The target is the 3-deoxy-D-manno-octulosonate 8-phosphate phosphatase KdsC from Heyndrickxia, with the sequence: MAKIKCIVMDVDGVLTDGRLIMEEDGQEWKAFHSMDGLGITLAKSAGIRFAIITGRKSGIVSRRAKELGIDEVHQGIRDKFTVFTELVSRFGLSFDETCYIGDDLNDLMIMREAGFLCAPRNAAKWVKQEADYVTEKNGGEGAVREVIDLILSRQYDYEKLALHFLYEKVELKQ

The starting design is a 78-residue minibinder: SEEELAAIRAALAPVSAARDGVLEYEREQMQVILEEAGGDEELYERLYSEFYAELRAQNSPLATRARELRKAEREAEQ

The site on the target combines a helical stretch (F81, T82, T85, E86, S89), neighbouring loops (D79, F95, D96, G115, D132) and the helical residues R112, E113 and E130. It is largely acidic, and the binder meets it with two helices. All structures and outcomes described here are computed, and none was measured in an assay. Below, numbered positions belong to the binder, while names such as E86 denote target residues. Each mutant is compared with the working design, the best one so far.

The first mutant combines D to E at position 20, E to K at 26, K to I at 71 and R to D at 74. Positions 20 and 71 only graze the target; the glutamate at 26 hydrogen-bonds to S89 near the like-charged E86, and the arginine at 74 forms a salt bridge with D132. The set is predicted to be very harmful, leaving no reliable binding mode. Placing an acid opposite D132 is a plausible cause.

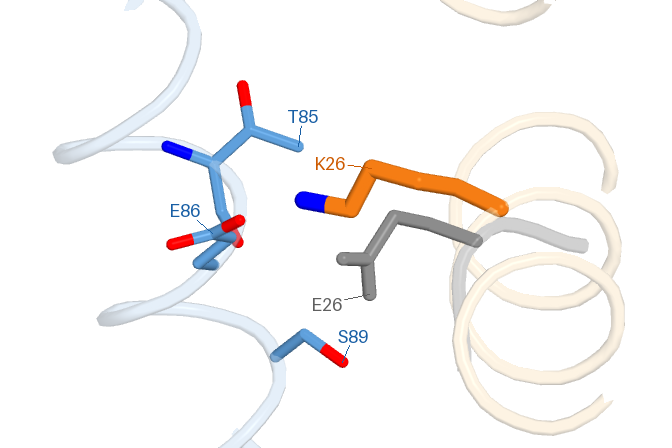
E to K at position 26, overlaid on the earlier pose near T85, E86 and S89, with the old side chain gray, the new one orange and target residues blue. Only one of the repeated predictions is pictured each time, with dashes for its possible hydrogen bonds; the text goes by what most predictions agree on, which may be fewer bonds.

The second carries L to E at position 23, R to E at 27, K to Q at 71 and R to K at 74. The leucine lies against V88, S94 and F95, and the arginines meet S89 and D132, respectively. These mutations are predicted to be strongly deleterious, and the binder cannot be placed with confidence. A carboxylate probably suits the leucine's hydrophobic patch poorly.

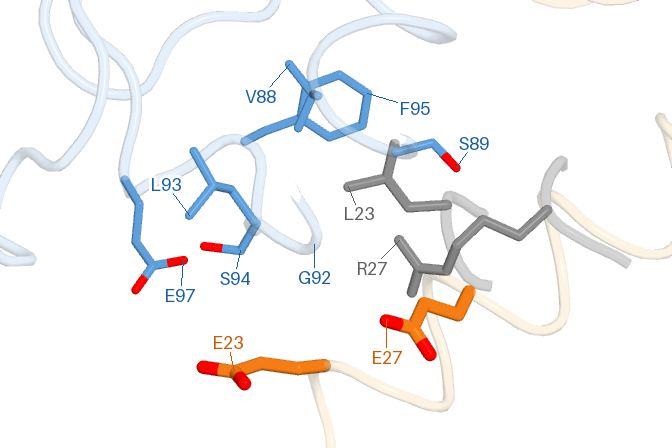
L to E at position 23 and R to E at 27, overlaid on the earlier pose near V88, S89 and F95.

Next come S to V at position 16, Y to K at 52, L to E at 55 and R to W at 56. The serine hydrogen-bonds to D96, the tyrosine covers T82 and T85, the leucine brushes T85, and the arginine pairs with D79 while touching F81 and M109. The result is predicted to be very harmful, with no dependable pose. Valine and tryptophan cannot reproduce the links to the two aspartates, which may be why.

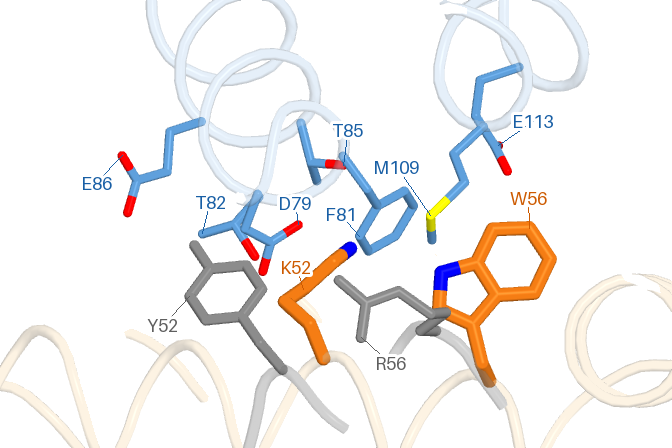
R to W at position 56 and Y to K at 52, overlaid on the earlier pose near D79, F81 and T82.

The fourth mutant has D to N at position 20, Y to K at 48, Y to M at 52 and R to H at 67. The tyrosine at 48 touches T82 and hydrogen-bonds to E86; the arginine pairs with E130 but rests against the like-charged R112. This combination is predicted to be beneficial and becomes the working design. The lysine forms a salt bridge with E86, the methionine reaches F81 as well as T82 and T85, and the histidine contacts R112 and hydrogen-bonds to E130. Better charge matching likely contributes, though no single mutation can be credited.

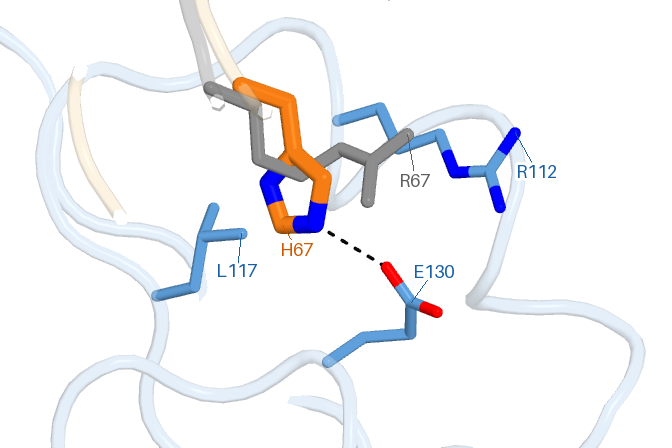
R to H at position 67, with R112, L117 and E130.

On this background, R to Y at position 19 accompanies R to L at 56. The first arginine lies against F95 and holds E113 through both side chain and backbone; the second pairs with D79. The pair is predicted to be highly deleterious, and no convincing complex emerges. Losing two salt bridges is the likely explanation.

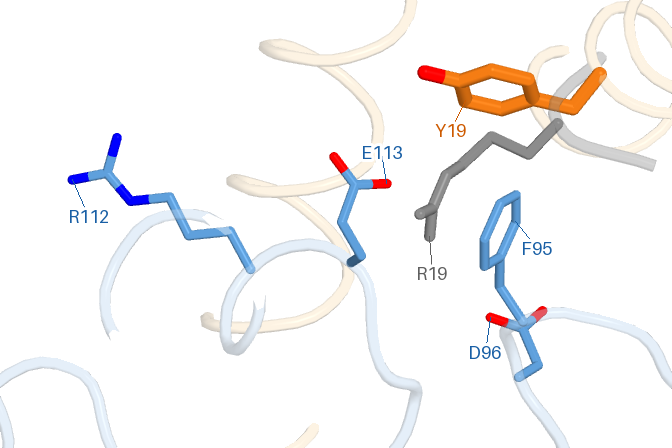
R to Y at position 19, overlaid on the earlier pose near F95, D96 and E113.

The sixth mutant introduces R to I at position 19, L to I at 23, K to F at 71 and R to A at 74, replacing side chains that meet E113, F95, Q129 (faintly) and D132, respectively. It is predicted to be very harmful, and its placement is uncertain. Again, two partners for target acids give way to nonpolar groups.

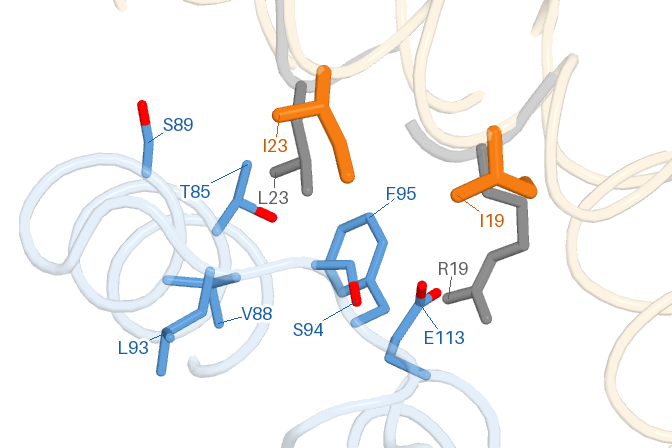
L to I at position 23 and R to I at 19, overlaid on the earlier pose near V88, F95 and E113.

L to T at position 23 and R to Q at 74 alter the contacts with the F95 patch and D132. Together they are predicted to be strongly deleterious, yielding no trustworthy pose. Threonine offers less hydrophobic surface and glutamine no charge, so either could be responsible.

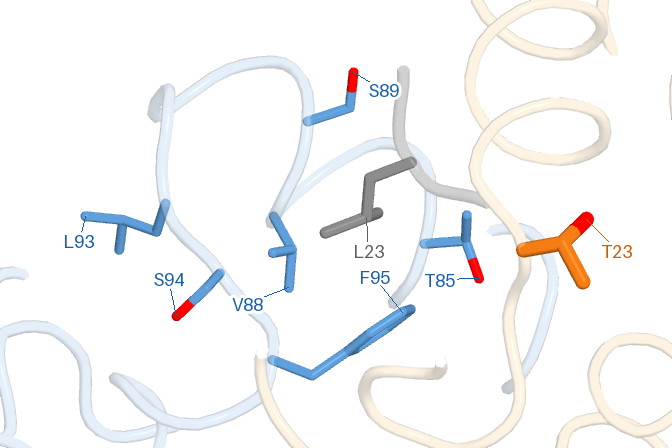
L to T at position 23, overlaid on the earlier pose near V88, S94 and F95.

The eighth mutant makes R to N at position 19, E to Y at 26, M to Q at 52 and R to I at 56. The arginines pair with E113 and D79, while the glutamate and methionine both lie against T85. The changes are predicted to be very harmful, with no settled binding mode. The missing salt bridges may suffice to explain this, obscuring the effects at 26 and 52.

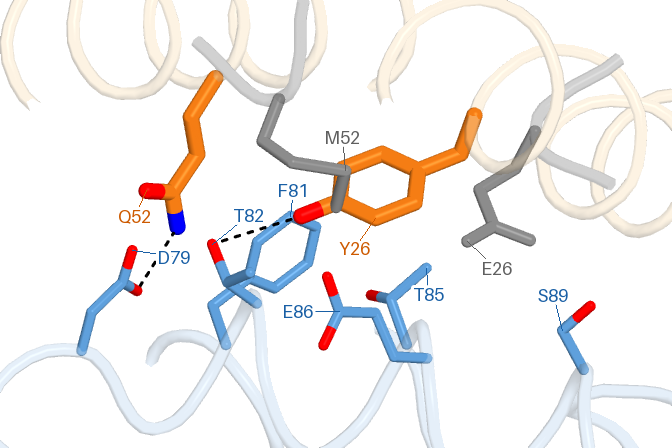
E to Y at position 26 and M to Q at 52, with F81, T85, E86 and S89.

E to M at position 26 then comes with S to T at 49. The glutamate touches T85 and hydrogen-bonds to S89, close to E86; the serine makes no lasting contact. This mutant is predicted to be helpful and is carried forward. The new methionine rests against T85 and E86, while the one at 52 leaves T85. Since position 49 still makes no lasting contact, relief of acid-to-acid repulsion at 26 is the likelier reason.

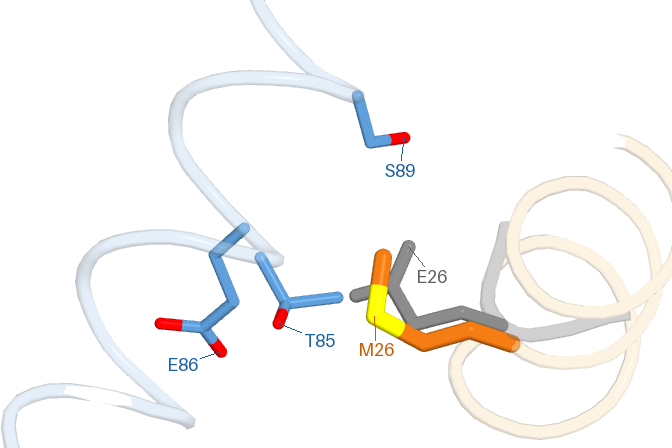
E to M at position 26, with T85, E86 and S89.

The tenth mutant brings K to M at position 48, L to K at 55, R to K at 56 and A to S at 63. Positions 48 and 56 pair with E86 and D79, while 55 skims T85 and 63 skims R112 and E113. The group is predicted to be highly deleterious. The lysine at 56 keeps the D79 bridge and the serine hydrogen-bonds to E113, but the E86 bridge disappears and position 67 leaves R112. These losses may outweigh the gains.

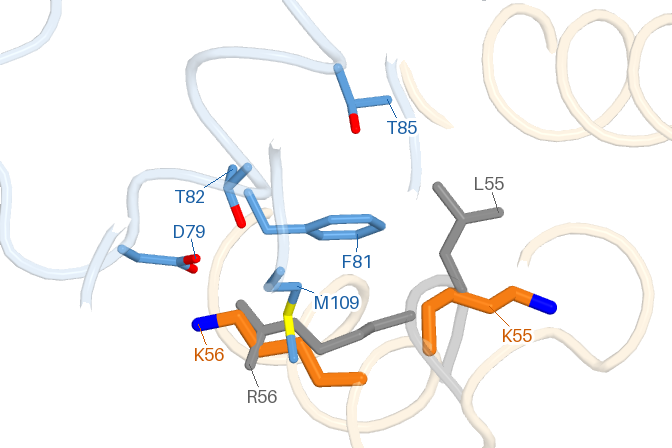
R to K at position 56 and L to K at 55, with D79, F81, T85 and M109.

Another joins M to V at position 26, R to M at 27, N to G at 59 and A to S at 63. The methionine covers T85 and E86, the arginine hydrogen-bonds to S89, and the asparagine touches F81 and hydrogen-bonds to E113. The mutant is predicted to be very harmful. Although the serine bonds to E113, valine reaches only T85, the S89 bond is lost and glycine makes no stable contact. Glycine may also weaken the helix.

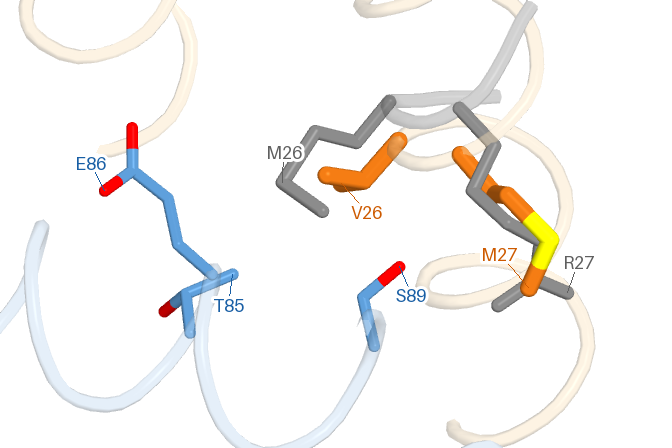
M to V at position 26 and R to M at 27, with T85, E86 and S89.

The twelfth comprises M to N at position 26, R to L at 56, N to H at 59 and R to N at 70. Besides the contacts with T85, D79 and E113, this alters an arginine that hydrogen-bonds to the A114 backbone and lies against G115. It is predicted to be strongly deleterious, and the docking becomes unreliable. Both arginine replacements probably lack the reach and charge their sites favor.

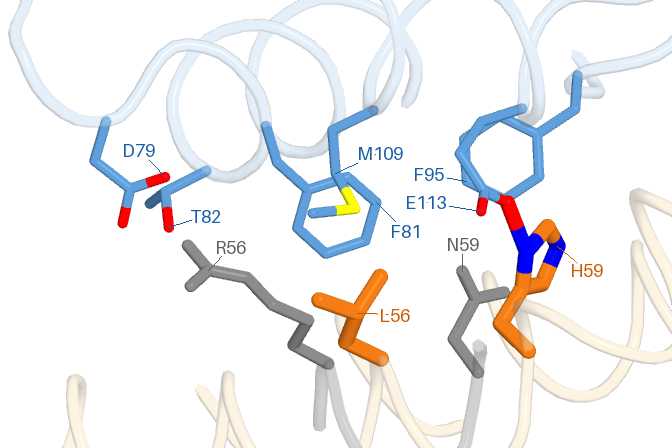
R to L at position 56 and N to H at 59, with D79, F81 and E113.

K to E at position 48, M to K at 52, N to D at 59 and R to I at 74 replace partners of E86, F81, E113 and D132, respectively. The four are predicted to be very harmful, leaving the pose unresolved. New acids facing E86 and E113 would be expected to repel them.

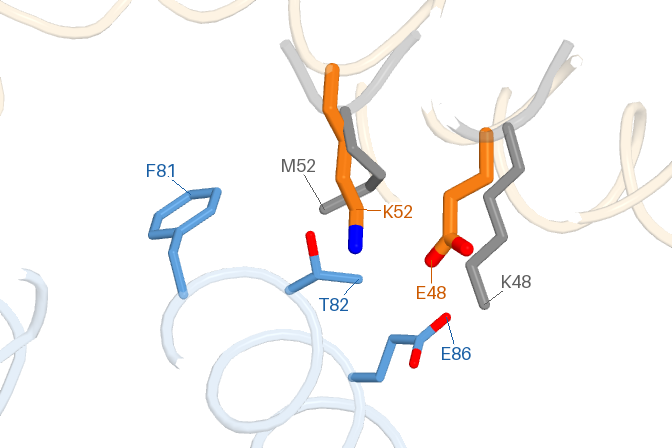
M to K at position 52 and K to E at 48, overlaid on the earlier pose near F81, T82 and E86.

The fourteenth mutant has S to G at position 1, P to E at 14, R to D at 27 and T to D at 64. The first two make no persistent contact, the arginine hydrogen-bonds to S89, and the threonine grazes R112. The set is predicted to be beneficial and becomes the working design. The aspartate at 27 preserves the S89 bond, and that at 64 forms a salt bridge with R112. This bridge is a plausible source of the gain, though removing a proline from the first helix may also help.

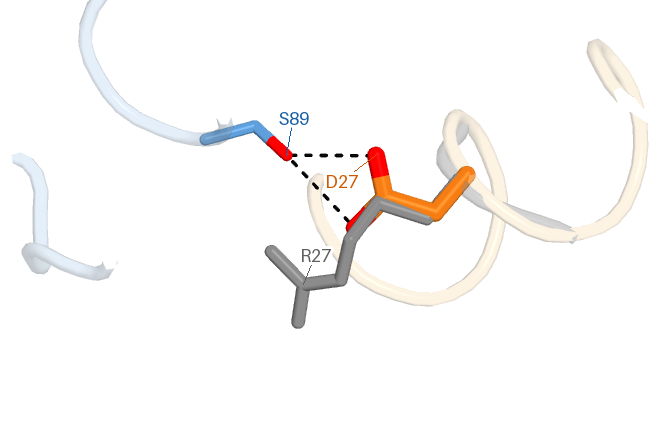
R to D at position 27, with S89.

L to F at position 23, M to R at 26, R to V at 56 and A to W at 63 follow. The old residues meet F95, T85 and E86, D79 and F81, and the edge of R112 and E113, respectively. This mutant is predicted to be highly deleterious, with no credible pose. Three larger side chains may crowd the interface, and valine cannot pair with D79.

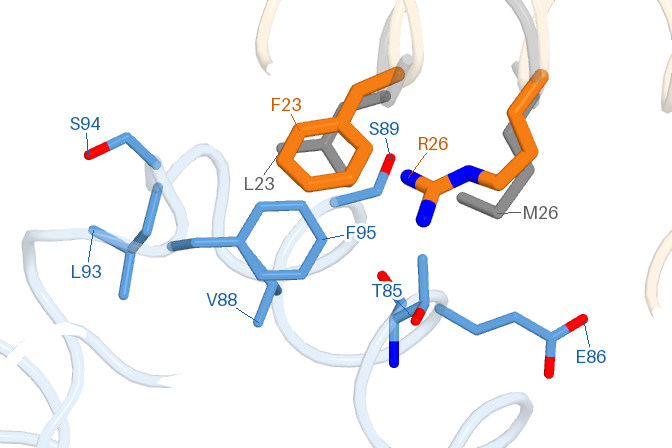
M to R at position 26 and L to F at 23, overlaid on the earlier pose near T85, E86 and F95.

The sixteenth pairs L to G at position 23, which touches F95, with R to E at 70, which holds the A114 backbone. The two are predicted to be very harmful, and no firm arrangement results. Glycine gives up the hydrophobic contact, while glutamate cannot donate a hydrogen bond to a backbone carbonyl.

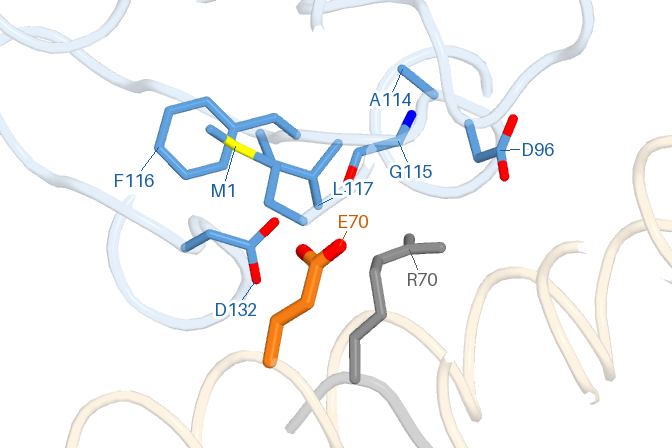
R to E at position 70, with D96, A114, G115 and D132.

N to Y at position 59 and R to H at 70 change the residues bonded to E113 and A114. This pair is predicted to be strongly deleterious. The tyrosine lies against F81, F95 and E113, but the histidine only brushes D96 and G115, and the arginine at 19 trades its E113 salt bridge for one with D96. The added packing apparently cannot make up for the lost polar contacts.

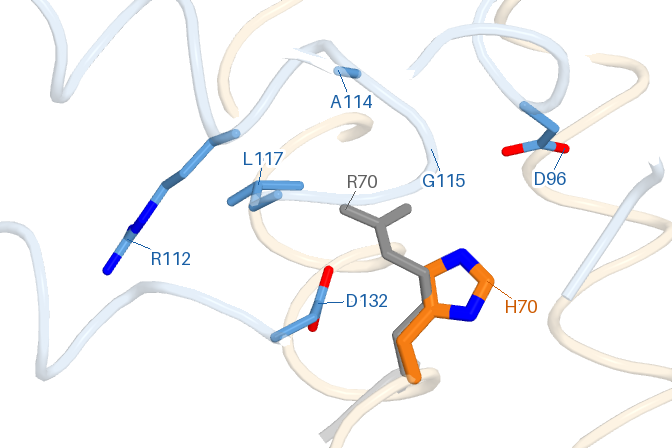
R to H at position 70, with D96, A114 and G115.

The best design overall is the fourteenth mutant, which includes the mutations of the fourth and ninth. It has a confidently modelled interface and is predicted to be far better than the start: GEEELAAIRAALAEVSAARNGVLEYMDEQMQVILEEAGGDEELYERLKTEFMAELRAQNSPLADRAHELRKAEREAEQ

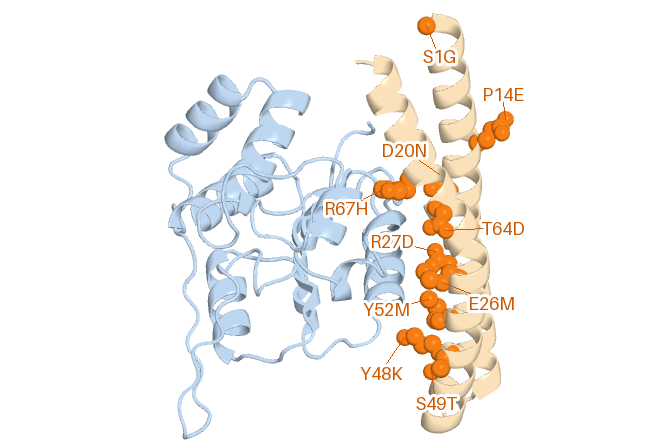
The final complex, with the target pale blue, the binder pale orange and side chains that differ from the start as orange spheres.

The predictions favor a binder that answers this site's charges one by one: arginines at 19, 56 and 74 for E113, D79 and D132, lysine at 48 for E86, and aspartate at 64 for R112. They also favor arginine at 70 against the A114 backbone, with hydrogen-bonding side chains at 16, 27, 59 and 67 for D96, S89, E113 and E130. Leucine at 23 covers F95, and flexible methionines at 26 and 52 cover the helix from F81 to E86. Because mutations always come in groups, these preferences remain inferences. They argue against putting like charges together, shrinking or charging position 23, and replacing the arginines at 19, 56, 70 and 74, since every mutant that alters one of those four is predicted to fare much worse.